Researcher: The target is an NYN domain-containing protein from the Patescibacteria group, possibly just one domain of it. The site is a helical surface with neighbouring strands and a loop, and the binder is an 82-residue minibinder.

Target sequence: MKRKAKVYIDGANIFYTQRKLGWSVDWVKAKIHLTKDYEIIEVRYYTGIKDHDEKMKRYLEYFDHIGIVAITKPLKKIRSTSGFIFKSNFDVEMTMDMLLDRTSTEDIILFSGDSDFQHLTRKLQTLGKRVIVYSSRKTLSWELKLAADRYVFLEDIRTEIERIKKPPPEGGVL

Starting binder: QAEELYAKLDALKAKGYAILNELAATGGSDDDDDDDDDDDDDDYSGGSSASRARRRYLRRQLRKVLRQMYDASDELPALEQQ

Backbone model:
């Protein structure tokens, strides 16, 4: 009997993690991988967006097509020593969404390595939930690793979840 | 009962998202100070000073909402075990 789970994906953290790994997650393959052990009730992806970002627009359309609920907000323009950078932080939104999980789900699957989720993780455990963290050996914080009920390194399941780019069209050189 | 507690949590979440939506609507166009909670300088100008004060107020309210959600959720296990 598979345990019911909700999946929460910290888009900014996973984007950073993918850059450190040198490969990207295919979220269809990741969902399939998770269904081996879980009945997946919902998948939420939290990400900031810039105005008129065509790549992000297509990415959000992809998520809608594969049944991932995208939670978005405008990226913040942050002053830095090299000019401006764009940031978004979803810790509060994710915290509120996870605390108020009224469904019969037993498990919370968190795609993030951010130590800011340590307190939430321990709180969810007092509410009878298990917290399973998916992250990288390179980016999983020590605090979150210690707090989680279980953790899975993306490197260890790469062959199951890696996004494979299409070869160029035939008109190009192979 | 548990139903009343869930209604309270629902109301708190709705309040939290309303605050977040207002912060998101204004945060991209102004300087986004990483929150100095003691920056309460009484500035007579109405423009950017009032906008910074409003955002600080909203962030304080958001932290209050989160604290209330954590506190209310503490009662869930006891009620559901009854």
């Amino acid at each position: 009997m598979k345990r019911k789970a909700k999946v929460y994906i910290d888009g900014a953290n996973i984007f950073y993690t993918q850059r450190k790994l040198g490969w990207s997650v295919d979220w269809v393959k990741a969902k399939i991988h998770l269904t081996k052990d879980y009945e997946i009730i919902e998948v939420r992806y939290y990400t900031g967006i810039k105005d008129h970002d065509e790549k992000m627009k297509r990415y959000l359309e992809y998520f809608d097509h594969i049944g991932i609920v995208a939670i978005t907000k405008p990226l913040k323009k942050i002053r830095s020593t090299s000019g401006f950078i764009f940031k978004s932080n979803f810790d509060v939104e994710m915290t509120m969404d996870m605390l108020l999980d009224r469904t019969s789900t037993e498990d919370i699957i968190l795609f993030s390595g951010d130590s800011d989720f340590q307190h939430l993780t321990r709180k969810l455990q007092t509410l009878g939930k298990r917290v399973i963290v998916y992250s990288s050996r390179k980016t999983l914080s020590w605090e979150l690793k210690l707090a989680a009920d279980r953790y899975v390194f993306l490197e260890d399941i790469r062959t199951e979840i890696e996004r494979i780019k299409k070869p160029p069209p035939e008109g190009g050189v192979l | 009962q548990a139903e009343e507690l869930y209604a309270k949590l629902d109301a708190l979440k709705a309040k939290g998202y309303a605050i977040l939506n207002e912060l998101a609507a204004t945060g991209g166009s102004d300087d986004d100070d990483d929150d100095d909670d003691d920056d309460d300088d009484d500035d007579y100008s109405g423009g950017s000073s009032a906008s910074r004060a409003r955002r600080r107020y909203l962030r304080r309210q958001l932290r209050k909402v989160l604290r209330q959600m954590y506190d209310a959720s503490d009662e869930l296990p006891a009620l559901e075990q009854q």

Modeller: Every structure and effect here is a computed prediction, with no binding measurements behind it. Edits are always to the binder, and each variant is built on and compared with the current lead, initially the starting design.

Researcher: In the binder's first helix, Tyr6 lies against target Arg102. Tyr17 contacts target Glu93 and Met96 and hydrogen-bonds to Asp97, while Leu20 touches target Val92 and Glu93. Assume Y6L, Y17R and L20I are introduced. Is binding predicted to drop?

Modeller: Yes, it's predicted to drop. The variant has no reliable placement on the target. Losing aromatic surface may matter, but the edits can't be separated.

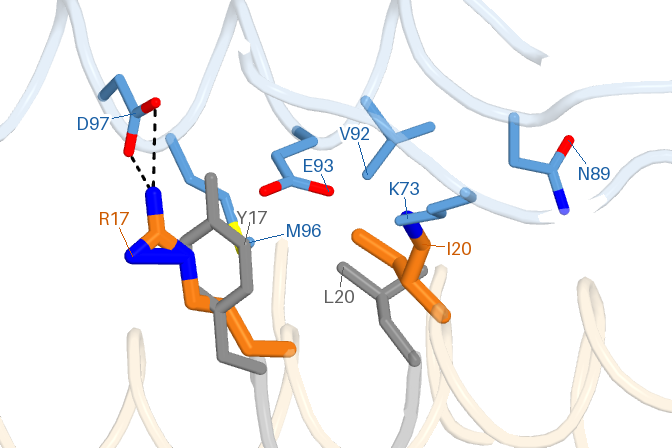
Y17R and L20I near target Val92, Glu93, Met96 and Asp97, with old side chains gray, new ones orange and target residues blue. These views use one predicted model apiece and draw its polar contacts as dashes; a bond that most other predictions lack is treated as absent in the text.

Researcher: Binder Leu9 touches target Leu100, and the loop residue Asp31 forms a salt bridge with target Arg79. Tyr70, in the third helix, meets target Thr95, Leu99, His119 and Lys123, with a backbone hydrogen bond to that lysine. Does the L9F, D31Y, Y70S variant bind more tightly?

Modeller: No; predicted binding is far weaker, and the docking is uncertain. Serine could hardly fill the tyrosine's space, though the other edits may contribute.

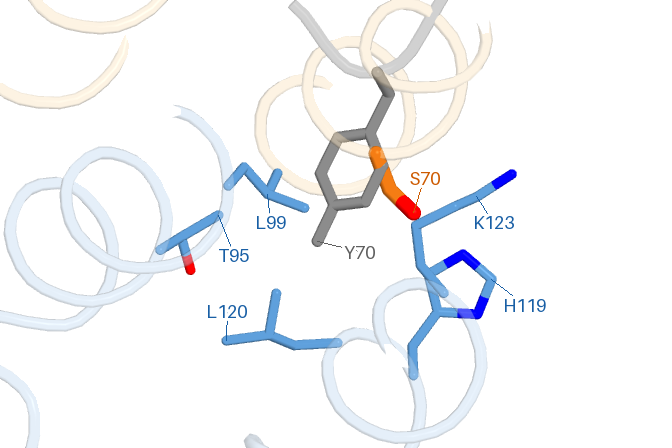
Y70S beside target Thr95, Leu99, His119, Leu120 and Lys123.

Researcher: Is Y70R alone, replacing that same ring, a help, a hindrance or neither?

Modeller: A large predicted hindrance, with no dependable binding position. Arginine probably suits this spot poorly, putting a flexible, positive side chain beside target Leu99 and Lys123.

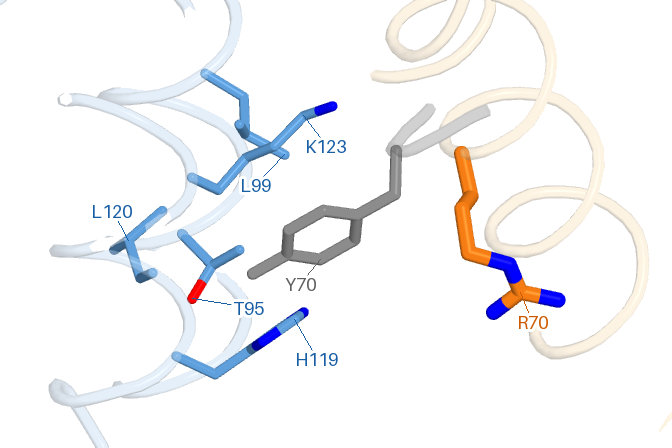
Y70R, laid onto the earlier design's pose, near target Leu99, His119 and Lys123.

Researcher: Asp32, in the binder's second helix, has no lasting contact with the target. What's the verdict on D32A?

Modeller: Neutral, with predicted binding about the same. Alanine makes no steady contact either, so this charge seems dispensable. The starting design remains the current lead.

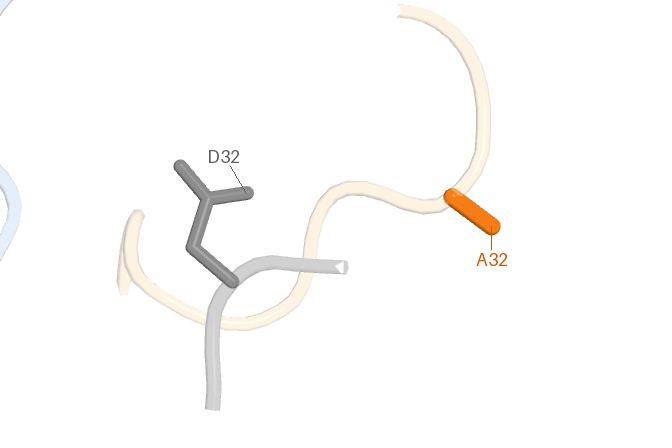
D32A, with the old binder laid onto the new pose and no target residue close enough to draw.

Researcher: Binder Tyr6 rests on target Arg102, Asp10 forms a salt bridge with it, and Leu9 touches target Leu100. With Y6R, L9I and D10I, is binding predicted to drop?

Modeller: Yes, it's predicted to drop, and the placement becomes unreliable. Removing an acid and adding a positive charge near target Arg102 could be unfavourable, though no edit is isolated.

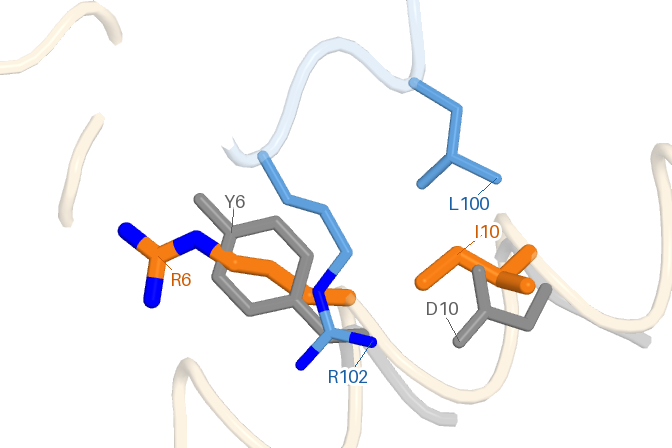
Y6R and D10I, laid onto the earlier design's pose, near target Leu100 and Arg102.

Researcher: Binder Tyr17 sits against target Glu93, Met96 and Asp97, while Ala24 has no steady partner. Does the Y17R, A24S variant bind more tightly?

Modeller: No; computed binding is much weaker, without a trustworthy pose. Both variants containing Y17R fare badly, which suggests that a charge complementing the nearby acids can't replace the ring's packing. Neither tests it alone, though.

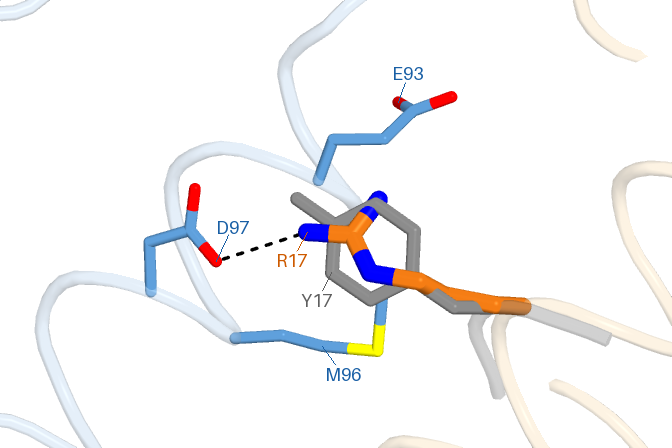
Y17R beside target Glu93, Met96 and Asp97.

Researcher: Binder Lys13 makes a salt bridge with target Asp97 and touches Leu100. Binder Asp74 pairs with target Lys123, and Glu3 has no regular contact. Are E3S, K13S and D74H a help, a hindrance or neither?

Modeller: A major predicted hindrance, leaving the binder's position unresolved. Giving up charge pairing on both the first and third helices is a plausible cause, but the blame can't be divided.

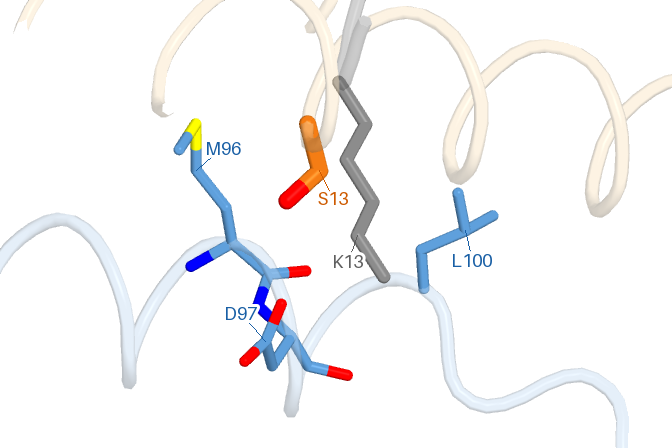
K13S, laid onto the earlier design's pose, near target Met96, Asp97 and Leu100.

Researcher: Binder Ser73 hydrogen-bonds to target Lys123 and touches Leu127. Glu4 and Asp30 have no steady contacts. What's the verdict on E4Q, D30A and S73V?

Modeller: Favourable: predicted binding improves, and this becomes the current lead. The pose shifts, and Val73 nestles against target Leu99, Lys123 and Leu127. Ala30 grazes target Val92, while Gln4 stays free. Binder Met69 gains target Leu99, and Tyr70 loses its backbone hydrogen bond. Valine probably suits the leucine-lined surface better than serine, though the gain belongs to the edits together.

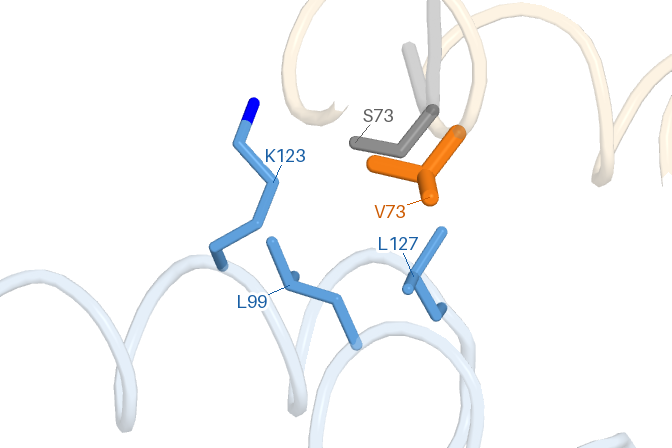
S73V among target Leu99, Lys123 and Leu127.

Researcher: Asp39, in a binder loop, has no consistent partner here. Assume D39E is introduced. Is binding predicted to drop?

Modeller: No, it's predicted to stay level. Glu39 just brushes target Arg79, and binder Asp31 gains a salt bridge with target Lys87. Such exposed pairings may add little, and the edit isn't kept.

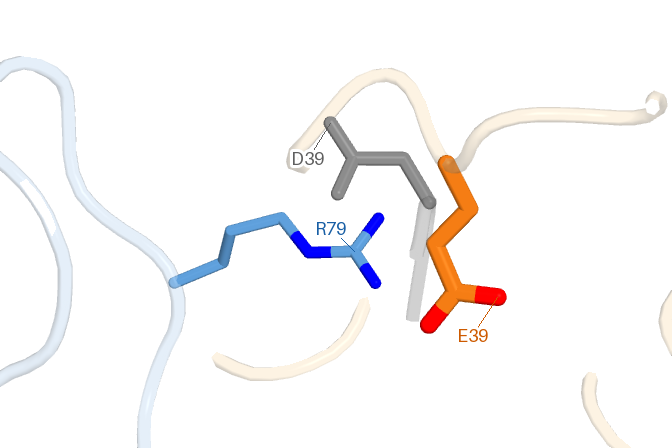
D39E near target Arg79.

Researcher: Binder Leu9 touches target Leu100, and Tyr70 spans target Thr95, Leu99, His119 and Lys123. Does the L9E, Y70L variant bind more tightly than the current lead?

Modeller: No; modelled binding is weaker. Glu9 keeps target Leu100 and adds a salt bridge to Arg102, but Leu70 reaches only target Leu99 and Lys123. The pose moves, and binder Met69, Val73 and Pro77 lose target Leu99, Lys123 and Leu127 respectively. Thinner packing along the third helix likely outweighs the new charge pair.

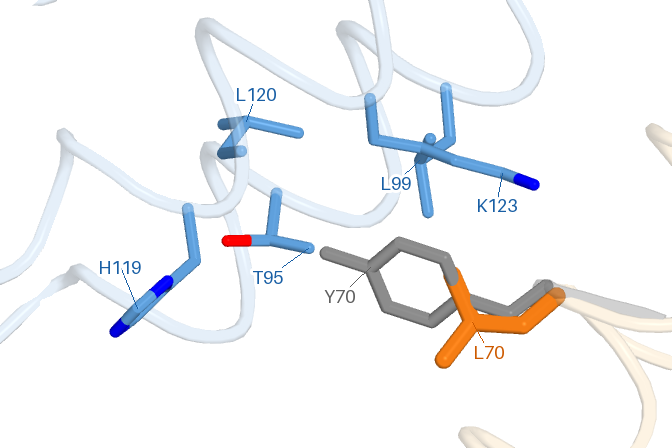
Y70L beside target Thr95, Leu99, His119, Leu120 and Lys123.

Researcher: Binder Lys13 still pairs with target Asp97 and touches Leu100. Is K13H a help, a hindrance or neither?

Modeller: A predicted help, and the current lead now carries it. His13 hydrogen-bonds to target Asp97 and lies against Met96 and Leu100, although binder Leu9 loses that leucine. The ring seems to offer both a polar partner and a broad packing face, which serine couldn't supply.

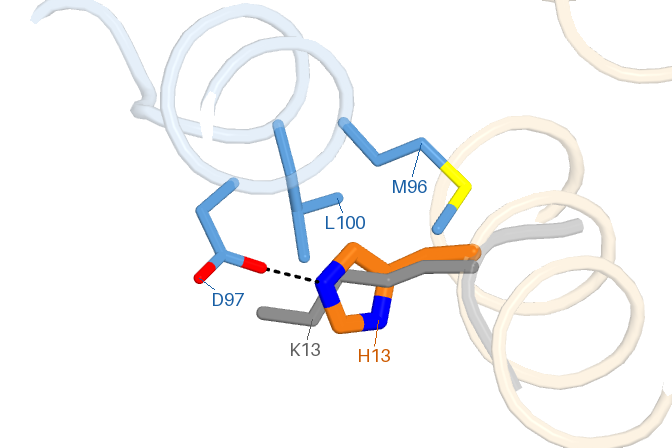
K13H beside target Met96, Asp97 and Leu100.

Researcher: Pro77, in the binder's third helix, touches target Leu127, while Asp32 remains without a steady partner. What's the verdict on D32A with P77V?

Modeller: Favourable: computed binding improves, and both edits join the current lead. Val77 sits against target Thr126, Ala32 stays free, and binder Val73 loses target Leu99. Since D32A alone is neutral in the starting design, P77V is the likelier cause. The contacts don't explain the gain well; replacing proline may let the helix form more regularly.

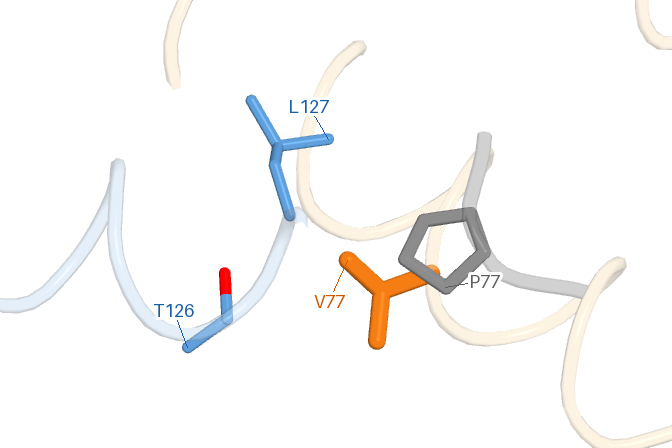
P77V near target Thr126 and Leu127.

Researcher: Binder Leu62 touches target Val92. Tyr70 now contacts target Leu120 as well as Thr95, Leu99, His119 and Lys123. With L62K and Y70H, is binding predicted to drop?

Modeller: Yes, it's predicted to drop sharply. Lys62 still meets target Val92, but His70 keeps only target Leu99 and Lys123. Binder Gly27 loses a backbone hydrogen bond to target Lys76, and Leu66 loses target Met96. Histidine may be too small and polar here, and a charge beside the target's valine may add to the cost.

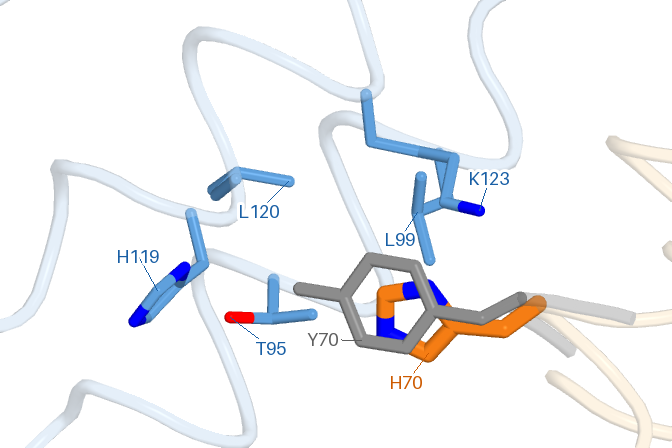
Y70H beside target Thr95, Leu99, His119, Leu120 and Lys123.

Researcher: Binder Leu20 lies against target Val92 and Glu93, and the loop residue Ser29 has no stable contact. Does the L20A, S29T variant bind more tightly?

Modeller: No, predicted binding is essentially unchanged, so the current lead stands. Ala20 retains only target Glu93, and Thr29 finds no partner. Binder Ala24 picks up target Lys73, while Leu66 loses target Met96. The leucine's bulk appears less important than its contacts suggest.

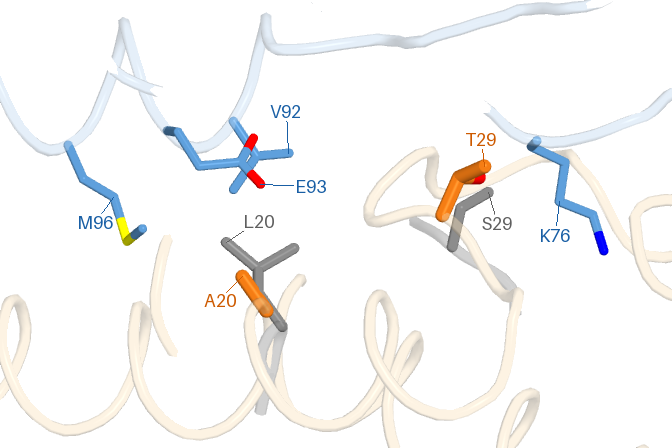
L20A and S29T, with target Lys76, Val92, Glu93 and Met96.

Researcher: Take L20A, again removing that leucine, with A24Q and D33N, where the old residues have no steady contacts. A help, a hindrance or neither?

Modeller: Neither, by prediction, and none is kept. The pose shifts, Ala20 only skims target Glu93, and Asn33 stays free. Gln24 leans on target Lys73 and hydrogen-bonds to the backbone of target Pro74. Those additions may offset the lost packing, or both may be minor.

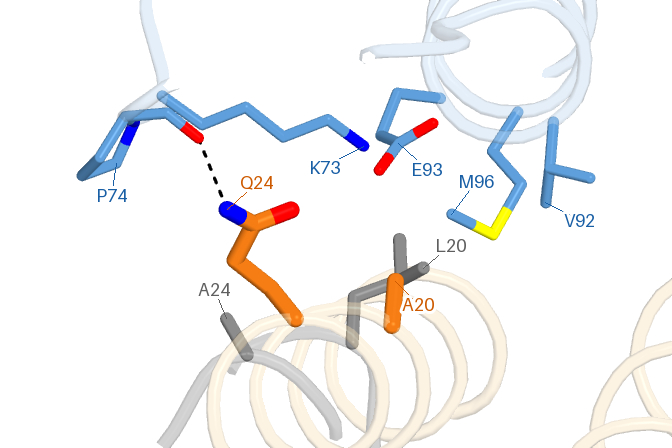
L20A and A24Q, with target Lys73, Pro74, Val92, Glu93 and Met96.

Researcher: Ala7, in the binder's first helix, makes glancing contact with target Arg102. What's the verdict on A7Q?

Modeller: Neutral, with expected binding unchanged and the current lead retained. Gln7 has no lasting contact, so this position probably lies outside the working interface.

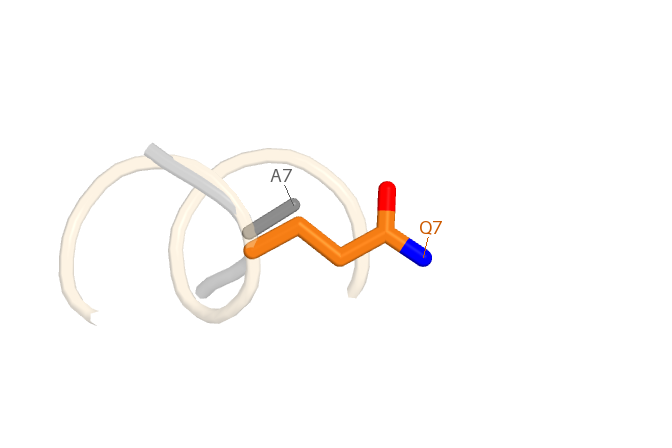
A7Q, with no target residue close enough to draw.

Researcher: Binder Ala24 and the loop residue Tyr44 lack steady partners, while Tyr70 meets target Thr95, Leu99, His119, Leu120 and Lys123. Assume A24Q, Y44D and Y70F are introduced. Is binding predicted to drop?

Modeller: No, it's predicted to stay level, leaving the current lead in place. Gln24 touches target Pro74, Asp44 stays free, and Phe70 preserves all the tyrosine's packing. Set beside serine, arginine, leucine and histidine, this suggests that the large, nonpolar ring matters and the hydroxyl is optional.

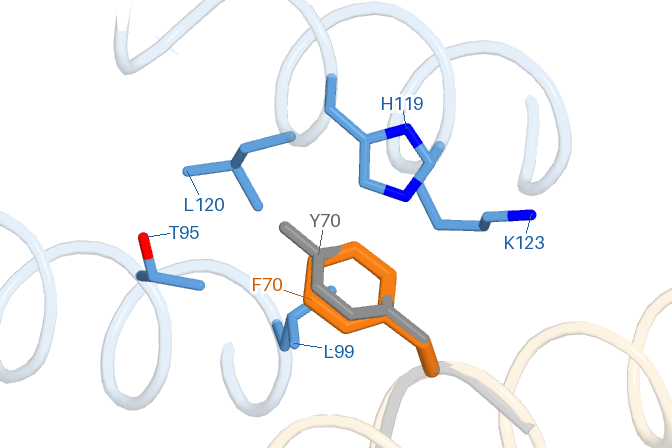
Y70F beside target Thr95, Leu99, His119, Leu120 and Lys123.

Researcher: Which design is best overall?

Modeller: The one carrying E4Q, K13H, D30A, D32A, S73V and P77V. Its predicted binding is far better than the starting design's, and its interface is modelled with confidence.

Final binder: QAEQLYAKLDALHAKGYAILNELAATGGSADADDDDDDDDDDDYSGGSSASRARRRYLRRQLRKVLRQMYDAVDELVALEQQ

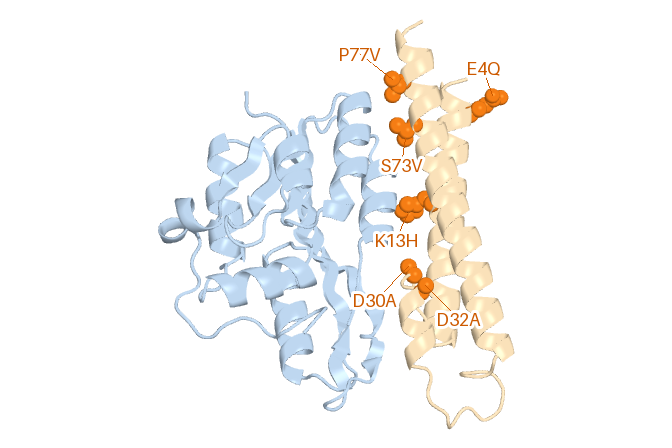
The whole final complex, with the target pale blue, the binder pale orange and the side chains that differ from the start as orange spheres.

Researcher: So what does this target want from a binder?

Modeller: The predictions favour two helices laid along its hydrophobic surface. On the binder's third helix, they favour tyrosine or phenylalanine at 70, reaching target Thr95, Leu99, His119, Leu120 and Lys123. Around it, binder Leu62, Leu66 and Met69 cover target Val92, Met96 and Leu99, and valines at 73 and 77 extend the packing to target Leu127 and Thr126.

On the first helix, they favour rings that both pack and hydrogen-bond: binder His13 and Tyr17 each meet target Met96 and Asp97. The best design also keeps binder Tyr6 and Asp10 at target Arg102, and binder Asp74 at target Lys123, though none is tested alone.

Binder positions 7, 20, 32 and 39 look tolerant of the edits that leave predicted binding level, and extra peripheral contacts bring no clear gain. The predictions argue against small, aliphatic or positively charged replacements at 70 and, less certainly, against arginine at 17 or stripping away the polar partners of target Asp97, Arg102 and Lys123.